The target was a DUF4440 domain-containing protein from Streptomycetaceae, with this sequence: MSALMERLTAWAAAERSGDAAALDGLLHQEFRGVGPFGFVLDREQWLRRFADGLHYSEFAFTSDFDIREVTGTAVVIGTQVQSGSYQGRPTDGSFRVTLILTGGPQWRLLGAHLSLRTPPAAPAAAS

Its site was a patch of strands and loops, rich in aromatic and aliphatic side chains and bordered by charged ones. The binder was a nanobody that began as: QVQLVESGGGLVQAGGSLRLSCAASGRTFSILVMGWFRQAPGKEREFVAAIVWSDGTTYYADSVKGRFTISRDNAKNTVYLQMNSLKPEDTAVYYCAAITDIRRAFFGPSGFQYWGQGTQVTVSS

Co-folded model of the target and the binder:
Amino acid sequence: MSALMERLTAWAAAERSGDAAALDGLLHQEFRGVGPFGFVLDREQWLRRFADGLHYSEFAFTSDFDIREVTGTAVVIGTQVQSGSYQGRPTDGSFRVTLILTGGPQWRLLGAHLSLRTPPAAPAAAS
Amino acid sequence: QVQLVESGGGLVQAGGSLRLSCAASGRTFSILVMGWFRQAPGKEREFVAAIVWSDGTTYYADSVKGRFTISRDNAKNTVYLQMNSLKPEDTAVYYCAAITDIRRAFFGPSGFQYWGQGTQVTVSS
């Protein structure tokens, strides 16, 4: 298992267990997360999700779509499937996720971008 | 803090069109996303469409793509759902919804926190 794959496994485990301390060690200091509606969380907001009431009952990430490594940076595209709650409301979903990691072989997450599985370009009135 | 009132539901024949409206009141300056959900009898409430208030970016469920259009009128704090090519399977209570918290908006369709009372749409064959 490559160092990159070990880092991805550790990240998924930290998310699944809600382990903010473990996640803190996996994130780059400039980390930004982007949600399915395009809203951006900074590093502090991302880490606080669990204390704010996020709880996963299921969390899986499959990186079988694409892994590219270029000069100490890795871009990973995969599928995240989750079940759980945020402050008592369901967070069940399936997302296309892009992860950006830098500083190999230590590899820290610089970014995460979640996308809904949206169809090709919206109707003209919506776009 | 935000109140939502839907209107425009009714009975329509298959292949027809209907336009739903949802007016927001209260602390409307805090709205980040508005959207529509629907619930058929015996089924879970499902996401239909959303619009990001600041820039007009839209999102749709696969089942309505190409038939439904969400739009907004910022001056009236109102969101619309234009429903074309209606099918009997579109029969449901349609709910307007809103998000005002960036952390909830992060979760996409799962982040909606304010809900209207619902408006019935019935599509007959």

Residues are numbered sequentially along each chain, without an antibody numbering scheme. In the starting model, side chains from all three complementarity-determining regions (CDRs) gathered around target Phe37 and Phe39, while CDR3 extended to target Trp46, Tyr86 and Arg89. Nothing was measured experimentally: both the structures and the changes in binding were predicted by computer. Each mutant was made from, and compared with, the best design so far, called the incumbent.

The first mutation, R104S, shortened a CDR3 arginine that lay against target Tyr86, hydrogen-bonded to Gln87 and sat close to the like charge of Arg89. Computed binding went up, and the mutant became the incumbent. Ser104 gave up the old contacts for a hydrogen bond to target Arg89, and binder Phe106 lost touch with target Leu114. Replacing a repulsion with a polar partnership probably outweighed these losses.

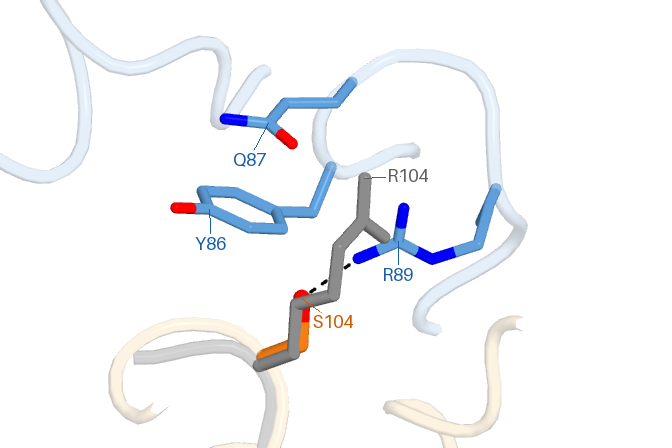
R104S beside target Tyr86, Gln87 and Arg89, with the old side chain gray, the new one orange and target residues blue. Only one of the repeated predictions is pictured each time, with dashes for its possible hydrogen bonds; the description keeps to bonds found in a majority of the models.

D101W placed a large indole in CDR3 where aspartate had only grazed target Tyr86. The mutant scored far below the incumbent, and its position on the target could not be reliably modelled. With so little direct contact to lose, the likelier problem was fitting tryptophan into the loop.

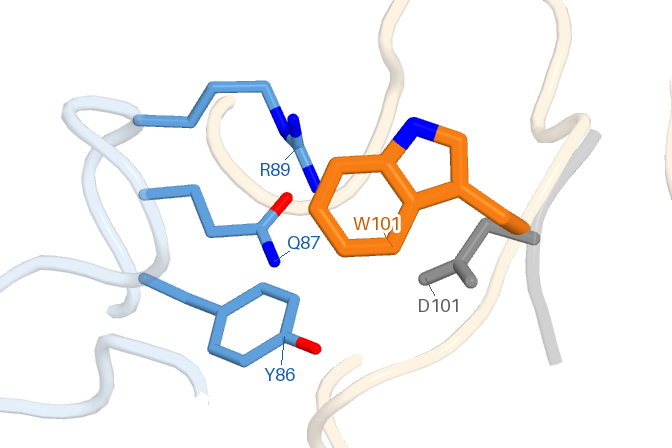
D101W laid onto the incumbent's pose, near target Tyr86, Gln87 and Arg89.

Also in CDR3, A105M lengthened a side chain that rested on target Phe39. Computed binding went down sharply. No dependable arrangement of the complex emerged, which suggested that a space suited to a methyl group could not hold methionine.

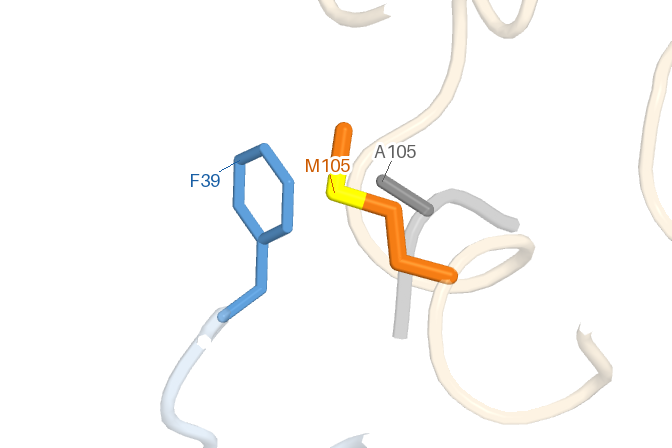
A105M superimposed on the incumbent's pose, with target Phe39.

R103D reversed the charge of a CDR3 residue that formed a salt bridge with target Asp52, touched Tyr86 and lay near Arg48. The modelled interface was about as good as before, and the incumbent stayed. Asp103 now paired with target Arg48 but faced the like charge of Asp52. Either charge apparently bought an attraction at the price of a repulsion.

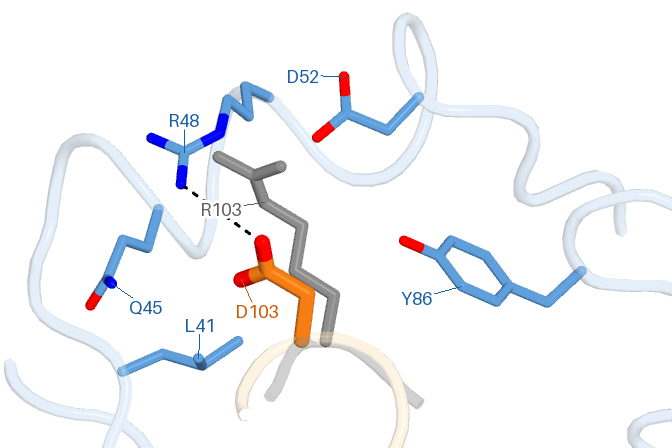
R103D among target Leu41, Gln45, Arg48, Asp52 and Tyr86.

In CDR1, V33I added a methyl group to a valine that met target Phe37 and Phe39. This mutant scored below the incumbent. Ile33 still reached both rings, but binder Ile99 lost its contact with target Phe37, so the extra bulk may have disturbed an already snug cluster.

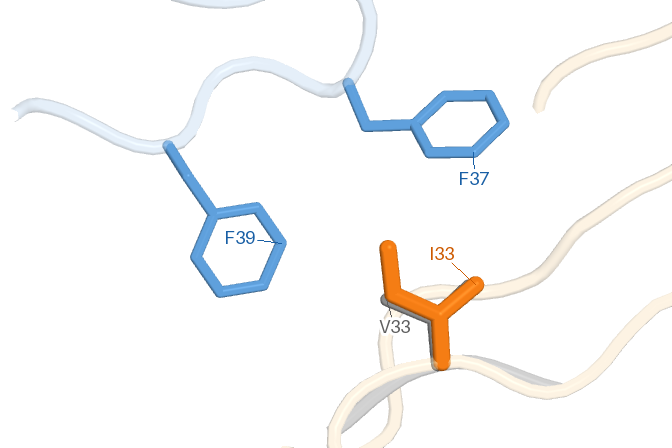
V33I with target Phe37 and Phe39.

G111W replaced a CDR3 glycine that just brushed target Arg89. The modelled interface deteriorated greatly. Trp111 found no consistent partner, binder Phe47 shifted from target Phe37 to Pro119 and Pro120, and binder Tyr59 gained a hydrogen bond to the backbone of target Pro36. The tryptophan seemed to rearrange the interface while contributing little itself.

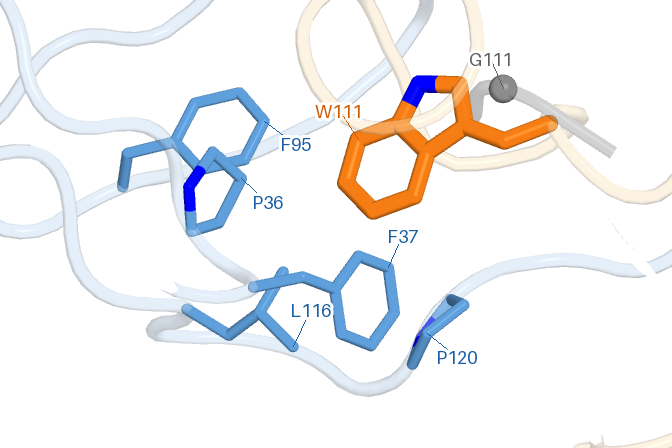
G111W with target Pro36, Phe37, Phe95, Leu116 and Pro120.

Another CDR3 glycine, in marginal contact with target Pro36 and Phe37, was changed by G108F. Computed binding fell steeply. Phe108 lay against target Phe37, and binder Ile102 and Arg103 reached target Leu41. However, binder Phe47 and Ile99 lost target Phe37, and binder Pro109 lost target Leu116. The new ring probably made its contact by displacing established ones.

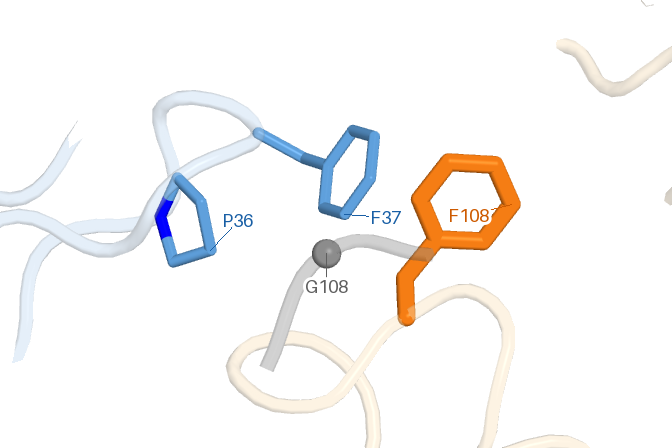
G108F next to target Pro36 and Phe37.

The double mutant Y59W, F112L altered two binder rings that touched target Phe37: Tyr59 in CDR2, which also hydrogen-bonded to its backbone, and Phe112 in CDR3. It scored far below the incumbent and yielded no trustworthy placement. The enclosure of target Phe37 may have been disrupted, though neither mutation could be singled out.

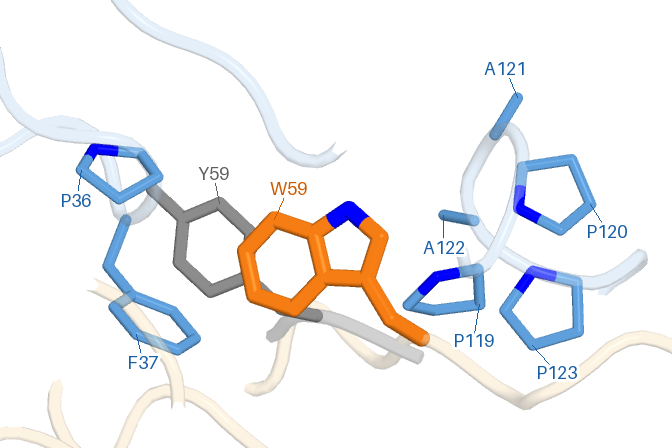
Y59W with target Pro36, Phe37 and the stretch from Pro119 to Pro123.

F112Y added only a hydroxyl to the CDR3 phenylalanine bearing on target Phe37. Computed binding went down by a wide margin, and the model was too uncertain to show new contacts. Burying a hydroxyl without a hydrogen-bond partner is costly, which offered one plausible explanation.

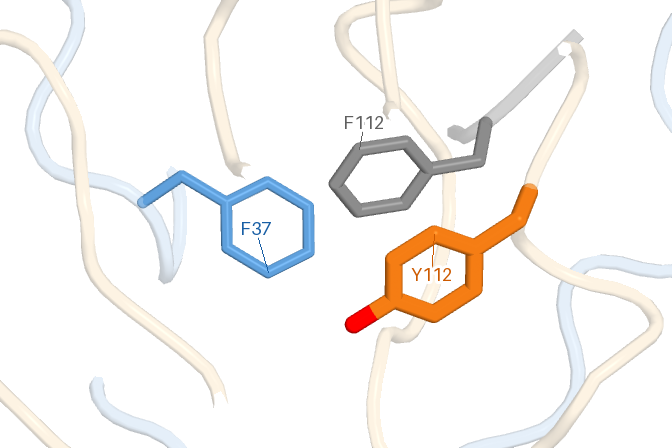
F112Y beside target Phe37.

Next along CDR3, Q113Y exchanged a glutamine lying against target Arg89 for an aromatic ring. The modelled interface deteriorated. Tyr113 met the same arginine, a pairing that is often favorable, so the contacts did not explain the decline.

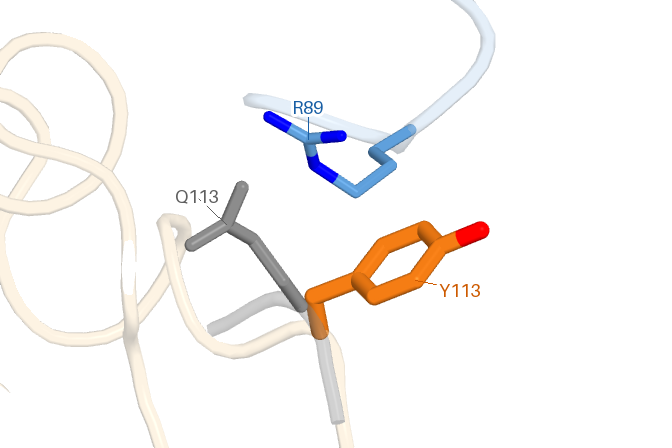
Q113Y alongside target Arg89.

F106S and F112L together removed two CDR3 rings, the first seated against target Val34, Gly35, Leu41 and Trp46, the second against target Phe37. Computed binding dropped heavily, leaving the geometry of the complex unresolved. Loss of hydrophobic surface was the likely cause, but each mutation's share remained unknown.

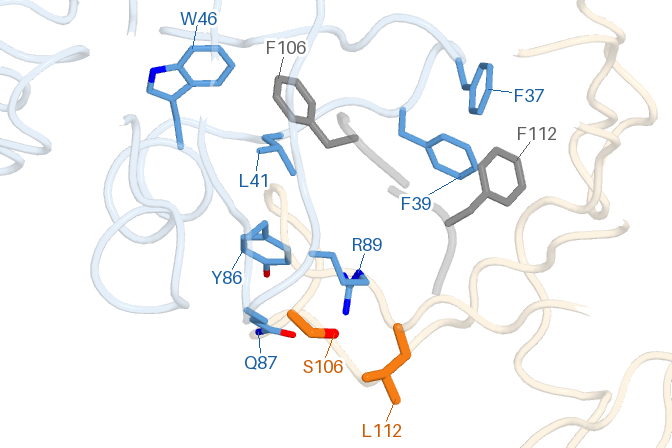
F106S and F112L laid onto the incumbent's pose, with target Phe37, Phe39, Leu41, Trp46, Tyr86, Gln87 and Arg89.

F106K, made alone, put lysine in place of the ring lodged among target Val34, Gly35, Leu41 and Trp46. The mutant scored far below the incumbent and could not be placed with confidence. A flexible, charged chain was presumably a poor substitute for a flat ring on this nonpolar patch.

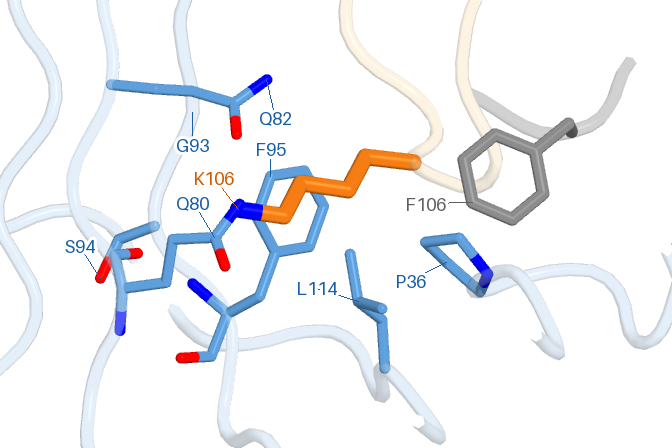
F106K overlaid on the incumbent's pose, with target residues including Pro36, Gln80, Gln82, Phe95 and Leu114.

P109R replaced a CDR3 proline that touched target Phe37 and Leu116. Computed binding went down. Arg109 kept both contacts, although binder Phe47 parted from target Phe37. Proline restricts the backbone and may have helped shape the loop in a way that arginine could not.

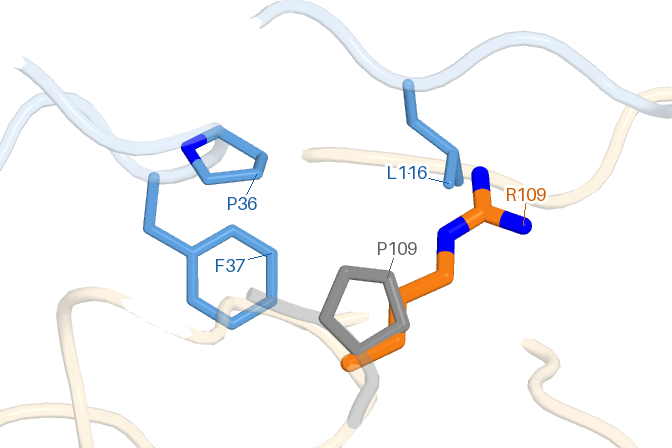
P109R near target Pro36, Phe37 and Leu116.

D101G removed the CDR3 side chain that skimmed target Tyr86. The mutant scored about level with the incumbent and was not kept. Gly101 made no persistent target contact. The aspartate thus appeared dispensable, which pointed to bulk as the earlier difficulty with tryptophan.

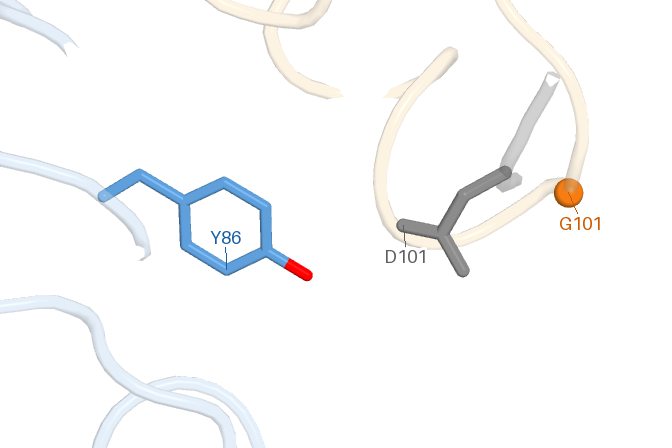
D101G with target Tyr86.

R103Y substituted a neutral ring for the CDR3 arginine that paired with target Asp52, touched Tyr86 and lay close to Arg48. The modelled interface improved, making this mutant, which retained R104S, the incumbent. Tyr103 spread across target Leu41, Gln45, Arg49 and Tyr86 and hydrogen-bonded to Arg48. Binder Ile102 gained target Leu41, and binder Phe106 gained target Gly33 and Phe39, while binder Phe47 and Pro109 lost target Phe37. Tyrosine probably suited this mixed surface because it offered broad contact and a hydrogen bond without repelling either charge.

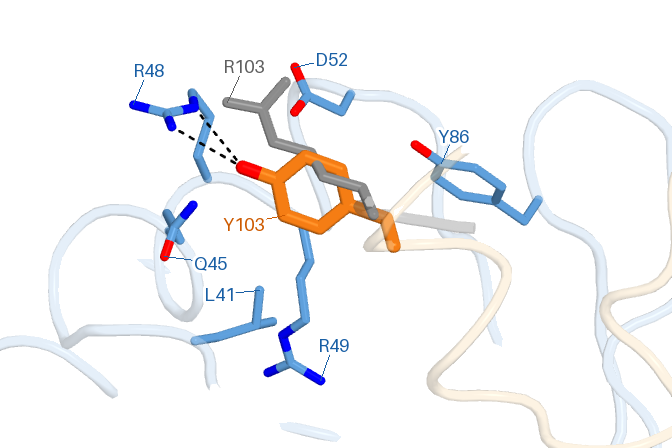
R103Y among target Leu41, Gln45, Arg48, Arg49, Asp52 and Tyr86.

D101N and A105S were made together in CDR3, neutralizing the aspartate at the edge of target Tyr86 and adding a hydroxyl to the alanine on target Phe39. The mutant scored above the incumbent, and both mutations were carried forward. Asn101 lightly touched target Tyr86 and Gln87, Ser105 stayed on target Phe39, and binder Ser104 lost its hydrogen bond to target Arg89. These contacts did not account for the gain, and neither mutation could be credited alone.

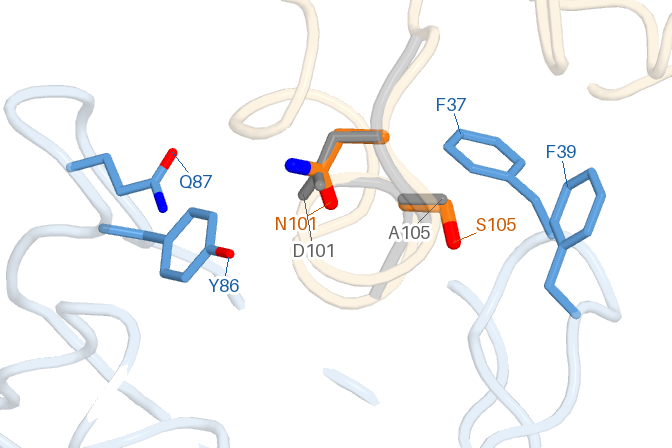
D101N and A105S with target Phe37, Phe39, Tyr86 and Gln87.

G108Q gave a polar side chain to the CDR3 glycine, now just within reach of target Pro36, Phe37, Phe95 and Leu116. Computed binding went far down, and no reliable complex was predicted. Since phenylalanine had also fared badly here, the position probably required glycine's small size or backbone freedom.

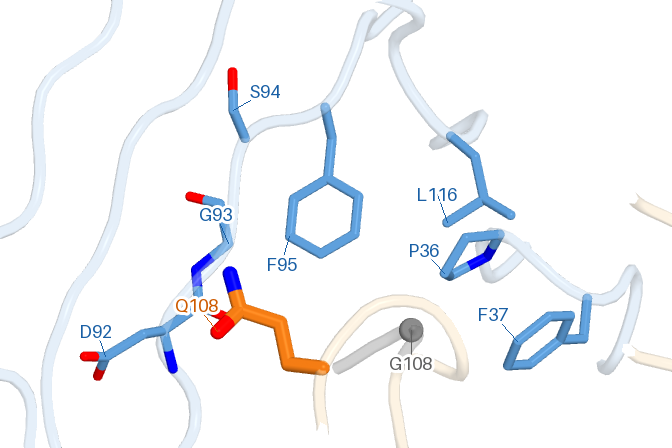
G108Q laid onto the incumbent's pose, with target residues including Pro36, Phe37, Asp92, Phe95 and Leu116.

The best design overall combined D101N, R103Y, R104S and A105S. It scored far above the starting nanobody, and its interface was predicted with confidence. Its sequence was: QVQLVESGGGLVQAGGSLRLSCAASGRTFSILVMGWFRQAPGKEREFVAAIVWSDGTTYYADSVKGRFTISRDNAKNTVYLQMNSLKPEDTAVYYCAAITNIYSSFFGPSGFQYWGQGTQVTVSS

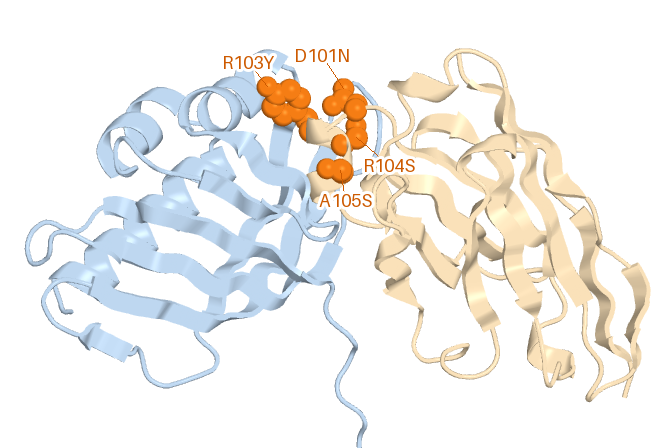
The whole final complex, with the target pale blue, the binder pale orange and the side chains that differ from the start as orange spheres.

Taken together, the predictions favored a binder that enclosed target Phe37 and Phe39 with closely fitted, largely nonpolar side chains. In the final model, binder Val33, Ala50, Tyr59, Ile99 and Phe112 surrounded the first ring, while binder Leu32, Val33, Val52, Ile102, Ser105 and Phe106 met the second. Binder Phe106 also covered the target strands and Trp46, and binder Phe107, never mutated, lay against target Leu54, Tyr86 and Thr91. Among the residues tried in this core, the preferred ones were phenylalanine at binder positions 106 and 112, valine at 33, proline at 109, glycine at 108 and a small side chain at 105.

At the charged rim, the predictions favored neutral, polar binder residues: tyrosine at 103 against the target's helical residues, serine at 104 near target Arg89, glutamine at 113, and asparagine at 101 when accompanied by Ser105. They argued against bulk at binder positions 101, 105, 108 and 111, a positive charge at 104 or 106, and even an added hydroxyl at 112. Predicted binding was best when the hydrophobic core kept its fit and the rim avoided placing like charges side by side.